Antibody Fv design against a Flavobacteriales receiver domain

The binder covered a mostly loop-built surface of the Cyclic-phosphate processing Receiver domain-containing protein from Flavobacteriales, where acidic side chains lay among hydrophobic and aromatic ones. All structures and binding effects described here were computed, and none was measured.

Target: MKKTPPSYLFLDDLRIPSEAYSYPFNPIFLEKDWIIVCSYSEFVEWITQNGLPDCVSFDHDLSDVESLQEKTGFDCANWLVEYCMDNRLDCPAFYCHSMNPVGKSKILGLLMQFKSFQKSQ

Starting Fv: VH: EVKLLESGGGLVQPGGSQKLSCAASGFTVGEDGMSWVRQAPGKGLEWIGEIEPYIDLVNYTPSLKDKFIISRDNAKNTLYLQMSKVRSEDTALYYCARSYKKRMDYWGQGTTLTVSS VL: DIVMTQAAFSNPVTLGTSASISCRSSKSLPPKISRRRLYWYLQKPGQSPQLLIYQGSKLASGVPDRFSSSGSGTDFTLRISRVEAEDVGVYYCAQLHNNVITFGGGTKLEIK

Here is the predicted structure of the unmutated complex.
């Protein structure tokens, strides 16, 4: 079995991980080599091409996508859940670095519920 | 629709303190980023700082951090800029702006602070 | 600390021709990231600043498509095709780094 290094995916259309360090305050944003994806499309393409990351940190508000319809970090989290279910993969570790408290609650709520569902199987 | 009106400028003595206000209408101050930018006479724009939406986290230009305090009062829909130990170099037109993802898309007309010599 | 460098004046342009305004950042970031953190503002004589371009290439509401921006890394250019008399003013670039916005010194567009 070939061993690959852990992959850390950072979803944000504007910021880099060091700028998320101050809120939420978490040293992981300075300590890991994060791969930055800037849109729903990039998020989906990266995971489809590279497989499930070991960790994802989500922003919610992804404003300037090239599609006709703006998708959010919550849409990315929904897609991730479906990807894991379709491929029988465990939910990765996750964080949410969004400043939007409603969006943060939606993302974390979804992923915590999915992780709980998987444990009961 | 969106309107921003700065006030509280005028003449102040060196070493004094001043508090500028920005009254907002057409949106809720606490739900957007709010910025202060100044422009000394004949000079360019200088970003002072921005209070983040939803929380009381303020980012300042590092060289200005100890001079200025940005705050807001959501009940009054008003942004504030408190300054201390003013010097002649603080003479400027002070703008407030609404921002979304760091783009300042609506600006007030500004209020002039003049520090006497 | 970022420094954004602009020439104080553009070359004077004839109405209806193209103008270019350059901006250089002292901070090198990966090209894709640096482009998304660049903004352009116009201050017309006697007016408050107005946003022209955000996140490197997006036009603000009401800005005509004869305005465009290009560049990445440290070098950025605002292009104005078919310059009109109403385009007179000072153009500022700005870049986001470490949650701080830094303006360039501004470039005054002059018409012959």

Numbering is sequential along each chain. Binder residues are marked VH or VL, and residues without a chain label belong to the target.

Step 1 made VL H97N in CDR-L3, where the histidine only grazed E19. Predicted affinity afterwards stood level with that of the starting design, and the mutation was not kept. The asparagine was just as marginal a contact, suggesting that neither side chain contributed much.

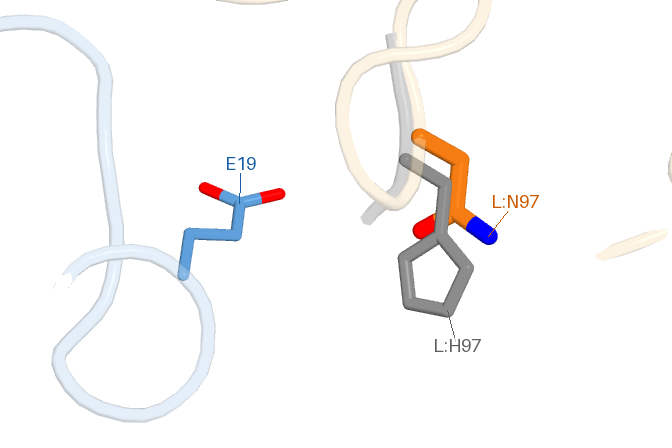
VL H97N beside E19, with the old side chain gray, the new one orange and the target blue. Throughout, dashed lines are the polar contacts of just the one model drawn; only those that persist from model to model count as bonds in the text.

Step 2 made VL L96F, also in CDR-L3, replacing a leucine that rested against L14. The thing to know about this mutation is that it strengthened the modelled interaction, and it was carried forward. The phenylalanine kept L14 and also reached R15, probably because its broad ring covered more of this loop.

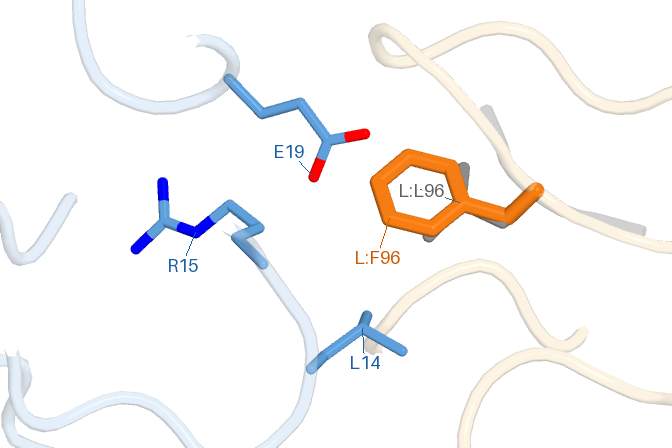
VL L96F with L14, R15 and E19.

Step 3 combined VH Y54P with VL R37S/N98K/N99Q. VH Y54 in CDR-H2 had lain against M99, N100 and P101. VL R37 in CDR-L1 had hydrogen-bonded to the L14 backbone and formed a salt bridge with E19, which VL N98 and N99 also held through hydrogen bonds involving backbone atoms. After these mutations, the binder showed a large predicted loss in affinity relative to the best design so far. No reliable pose emerged. Removing an aromatic contact while disturbing the grip on E19 was a plausible cause.

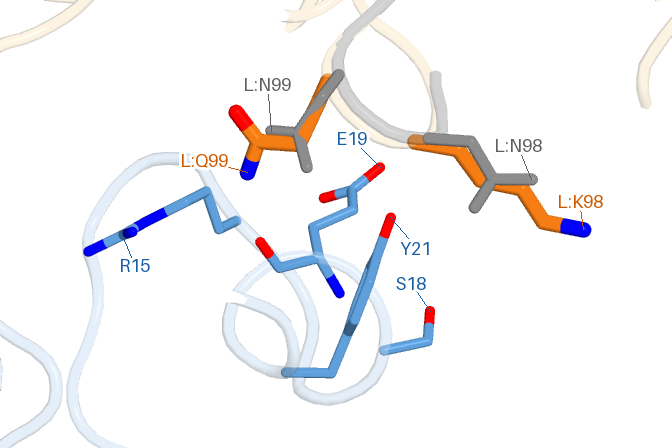
VL N98K/N99Q overlaid on the earlier design's pose, with R15, S18, E19 and Y21.

Step 4 combined VH K102I/R103W in CDR-H3 with VL K32W in CDR-L1. VH K102 had leaned on L14, while VH R103 had no lasting contact. VL K32 had bonded to the I36 backbone, touched C38 and paired with E42. Checked in silico, the set looked like a major downgrade. The variant could not be placed with confidence. Tryptophan could not supply the salt bridge to E42, and the added bulk may have crowded the interface.

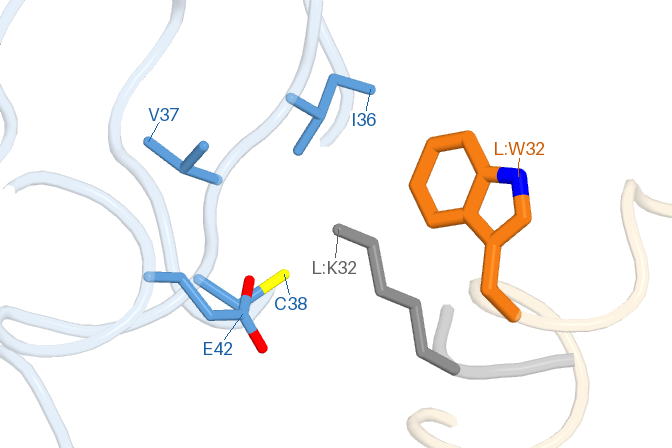
VL K32W with I36, V37, C38 and E42.

Step 5 made VL K32D/Y54F/F96L, changing the lysine paired with E42, a framework tyrosine without a steady contact, and the ring on L14 and R15. In silico, the set lowered affinity for the target. VL D32 made no stable contact, as might be expected of an acid near E42. VL F54 met D64, but VL L96 reached only L14, and VL Q55 lost a hydrogen bond to D13. Both the charge reversal and the undoing of step 2 probably contributed.

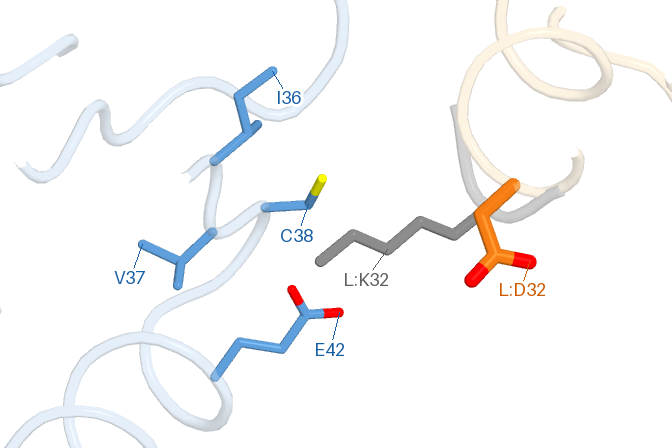
VL K32D with I36, V37, C38 and E42.

Step 6 combined VH L57F in CDR-H2 with VL Y39F/N98D. VH L57 had brushed S22 and Y23, VL Y39 had brushed L14, and VL N98 had bonded to E19 through its backbone. Upon these mutations, the complex was predicted to form more readily, and all three were kept. VH F57 settled against Y21, VL F39 stayed peripheral, and VL D98 retained the backbone bond despite bringing a like charge near E19. VL Q55 gained contact with L14, while VH Y54 lost M99 and VH K101 lost its packing on D61. The new aromatic pairing may have helped, but it was not tested alone.

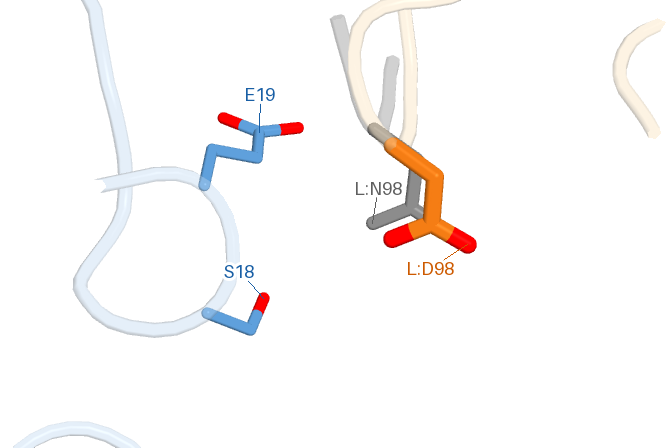
VL N98D with S18 and E19.

Step 7 combined VH E52Y with VL P30D/K32S/R36K. VH E52 had lightly touched Y21 and M99, VL P30 had no steady partner, VL K32 had held I36, C38 and E42, and VL R36 had lain on C38. Computed affinity stood below that of the best design so far. VH Y52 packed against Y23 and M99, but VL D30 and S32 held nothing, and VL K36 only skimmed D13, L14 and C38. VL I33 also left I36, and contacts shifted around L14 and S22. A loosened CDR-L1 probably outweighed the new ones.

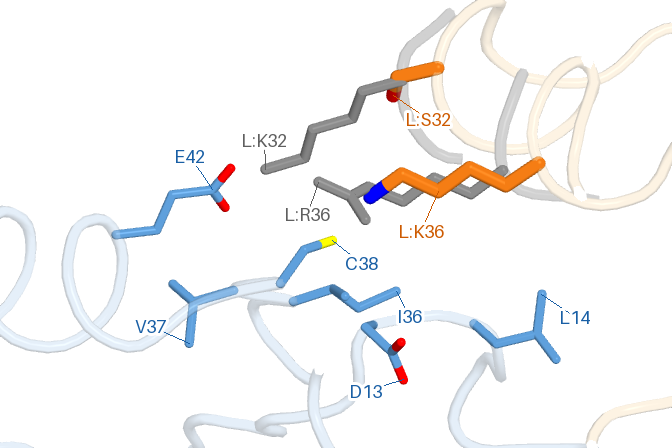
VL K32S/R36K with D13, L14, I36, C38 and E42.

Step 8 made VL D98R, replacing the aspartate whose backbone bonded to E19 and whose charge sat close to it. The point to note was that this weakened the predicted interaction. Arginine kept the backbone bond but formed no salt bridge, and VL Q55 lost contact with L14. The contacts did not clearly explain the loss, but an opposite charge near E19 was no guarantee of a gain.

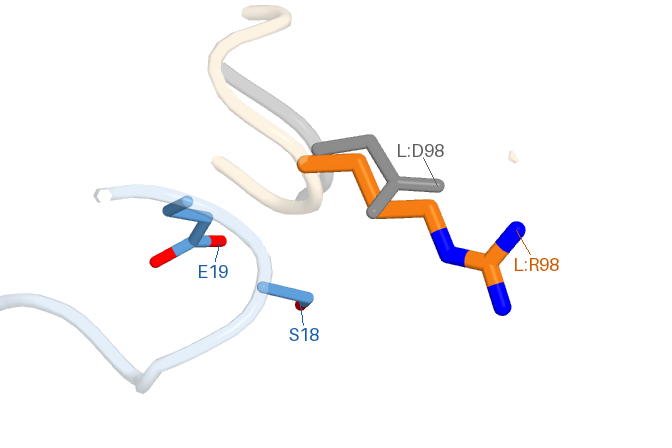
VL D98R with S18 and E19.

Step 9 made VL P30E at a CDR-L1 position with no regular target contact. Afterwards the binder showed parity in predicted affinity with the best design so far, which stayed unchanged. The glutamate found no partner either, and although VL I33 slipped off I36, the position appeared tolerant.

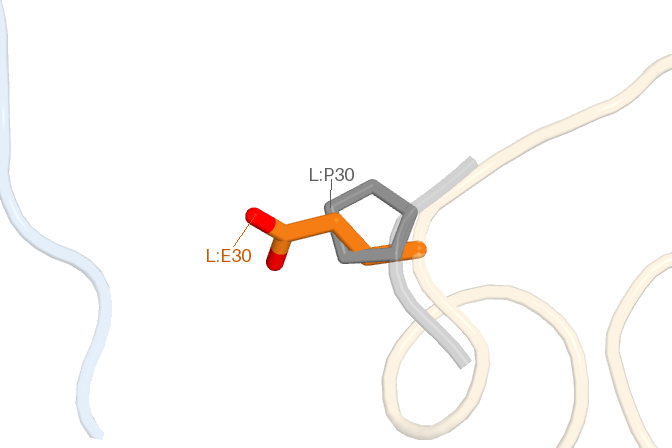
VL P30E, with no target residue close enough to be drawn.

Step 10 combined VH V29I/I55T with VL P30E/S34Q. Only VH I55 in CDR-H2 had been in steady contact with the target, at M99. On computational checking, the set looked like an upgrade, and all four mutations were carried forward. VH T55 merely grazed M99 and the other three made no lasting contact, so the contacts did not account for the gain. An effect on loop shape was possible, although VL P30E alone had been neutral.

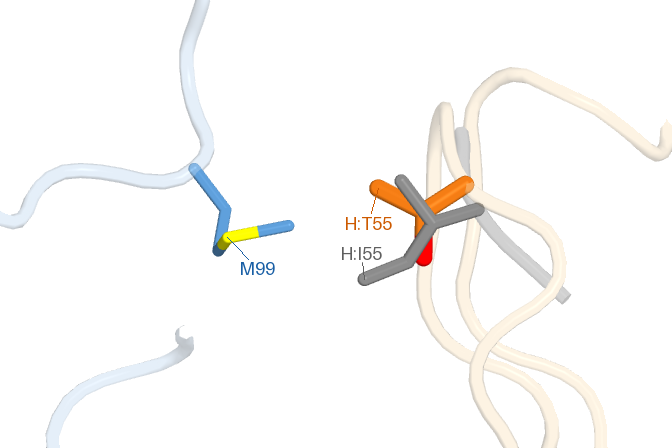
VH I55T with M99.

Step 11 combined VH P53L/K102I with VL F96W. VH P53 had sat against M99, VH K102 against L14, and VL F96 by now against L14 and E19. In silico, these mutations sharply lowered affinity. VH I102 and VL W96 kept those partners, but VH L53 hardly reached M99. VH Y100 lost its hydrogen bond to D61 and VL N99 its packing on E19, while VH Y54 gained N100 and VH K101 a salt bridge to D59. Losing the rigid proline or enlarging the ring may have shifted the fit.

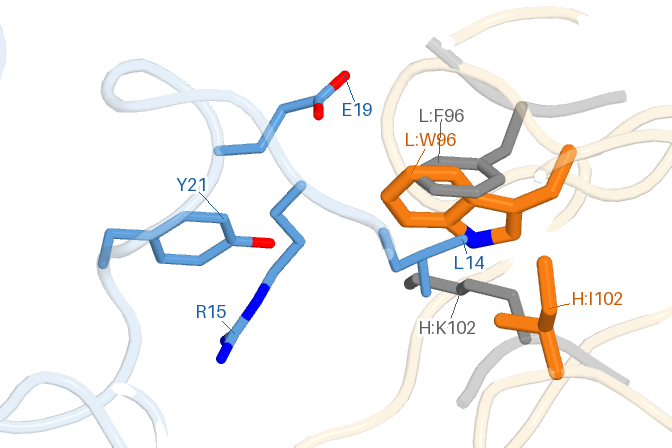
VL F96W and VH K102I with L14, R15, E19 and Y21.

Step 12 made VL F96L alone, removing the ring that spanned L14 and E19. Upon this reversion, the modelled complex formed less readily. Leucine touched only L14, and new bonds from VH K101 to D59 and from the VL N99 backbone to E19 did not compensate. This agreed with step 2 and suggested that the ring's wider reach mattered.

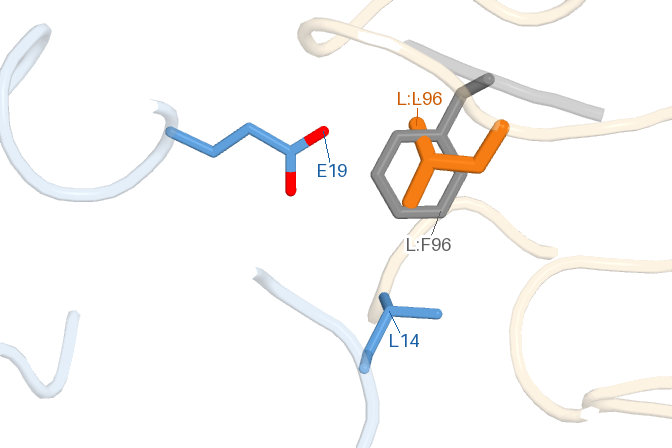
VL F96L with L14 and E19.

Step 13 combined VH E52D/Y100M with VL F96G. VH E52 had rested on Y21, VH Y100 in CDR-H3 had hydrogen-bonded to D61, and VL F96 had covered L14 and E19. Predicted affinity stood far below that of the best design so far. VH D52 moved to M99, VH M100 met V65, and VL G96 scarcely touched E19. VH Y54 and K101 picked up contacts, but these probably could not replace the ring over L14 and the hydrogen bond that methionine could not donate.

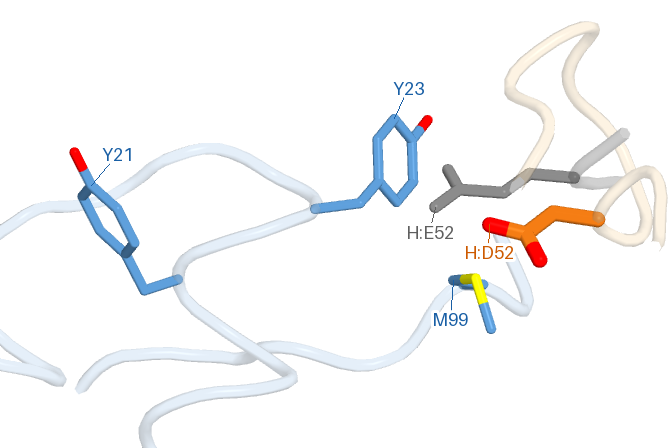
VH E52D with Y21, Y23 and M99.

Step 14 combined VH E52Q with VL F39Y/Y54H/N99P. VH E52 had touched Y21, VL F39 had grazed L14, VL Y54 had no steady contact, and VL N99 had packed on E19 and bonded to its backbone. What stood out was a greatly weakened interaction in the model. VH Q52 only brushed M99, VL Y39 and H54 remained peripheral, and VL P99 lost the target. VL F96 left E19 and VL D98 traded its bond there for packing, while CDR-H3 gained contacts at D59 and D61. Proline, which cannot donate a hydrogen bond, may have distorted CDR-L3.

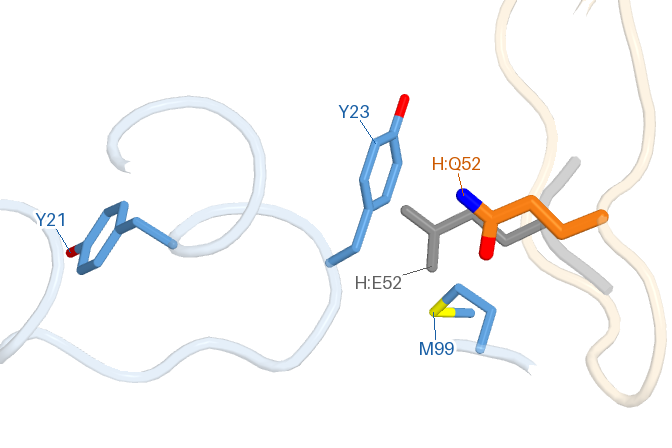
VH E52Q with Y21, Y23 and M99.

Step 15 combined VH P53G/Y100H with VL I33R/F96I. The old residues had held M99 (VH P53), D61 (VH Y100), I16 and I36 (VL I33), and L14 and E19 (VL F96). After these mutations, the binder showed a steep loss in expected affinity. VH G53 barely reached M99, VH H100 had no stable partner, VL R33 skimmed I36 and C38, and VL I96 kept only L14. Arginine seemed ill suited to a patch of two isoleucines, but all four positions had lost contact.

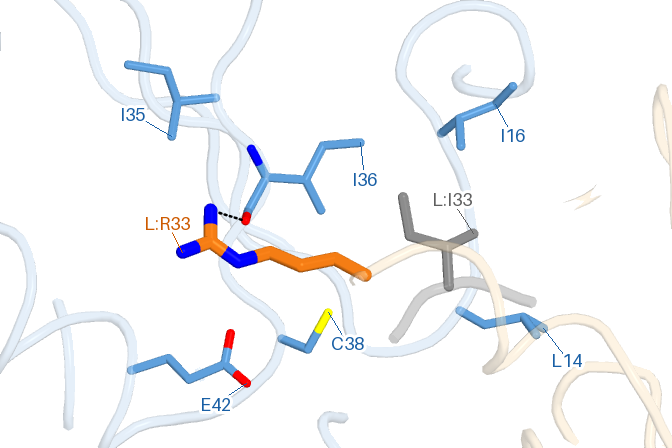
VL I33R with L14, I16, I36, C38 and E42.

Step 16 combined VH P53L/Y54R with VL R37L/F96L. The VH pair had covered M99 and P101, and both VL residues had engaged L14 and E19. Assessed in silico, the set looked like a severe downgrade. No dependable pose was found. As in step 3, VH Y54 and VL R37 were replaced together, so their roles could not be separated, though leucine could supply neither of the arginine's polar bonds.

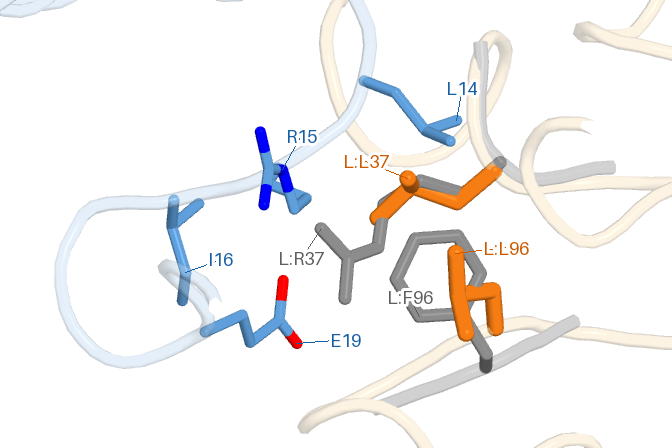
VL R37L/F96L overlaid on the earlier design's pose, with L14, R15, I16 and E19.

The best design overall came from step 10 and carried VH V29I/I55T/L57F and VL P30E/S34Q/Y39F/L96F/N98D. It was predicted to bind far better than the start, with moderate confidence in the modelled interface.

Final Fv: VH: EVKLLESGGGLVQPGGSQKLSCAASGFTIGEDGMSWVRQAPGKGLEWIGEIEPYTDFVNYTPSLKDKFIISRDNAKNTLYLQMSKVRSEDTALYYCARSYKKRMDYWGQGTTLTVSS VL: DIVMTQAAFSNPVTLGTSASISCRSSKSLEPKIQRRRLFWYLQKPGQSPQLLIYQGSKLASGVPDRFSSSGSGTDFTLRISRVEAEDVGVYYCAQFHDNVITFGGGTKLEIK

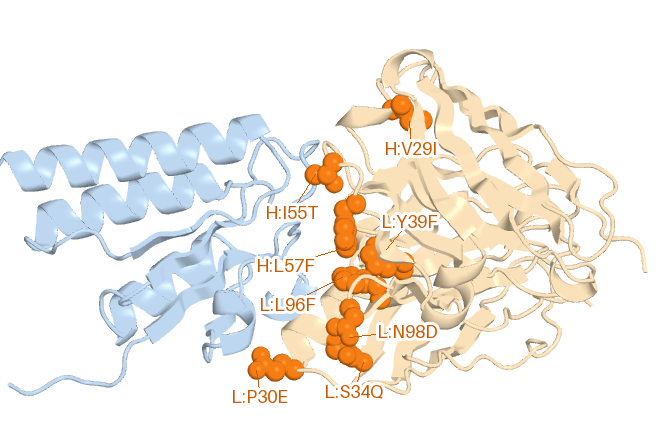
The whole final complex, with the target pale blue, the binder pale orange and side chains that differ from the start as orange spheres.

The predictions favored a binder centred on L14 and E19. Phenylalanine at VL 96 was the best-supported choice, outperforming leucine in both directions. Around it, VL R37 bonded to both target residues, VL D98 and N99 held E19, and VL Q55 and VH K102 leaned on L14. The favored design also met acids with long basic side chains, VL K32 at E42 and VH K101 at D13, and offered D61 a hydrogen bond from VH Y100. Nonpolar and aromatic surface was covered by VL I33 at I16 and I36, VL R36 at C38, and VH E52, P53, Y54 and F57 across Y21, Y23, M99 and P101. Most of these roles were inferred from contacts and combined mutations.

The predictions argued against leucine at VL 96 and arginine at VL 98. Less directly, they disfavored other replacements of VL F96, removing the positive charge at VL 32 or 37, proline at VL 99, and replacing VH P53 or Y100. Additional contacts alone were a poor guide, since several variants gained a salt bridge to D59 and still fell in predicted affinity.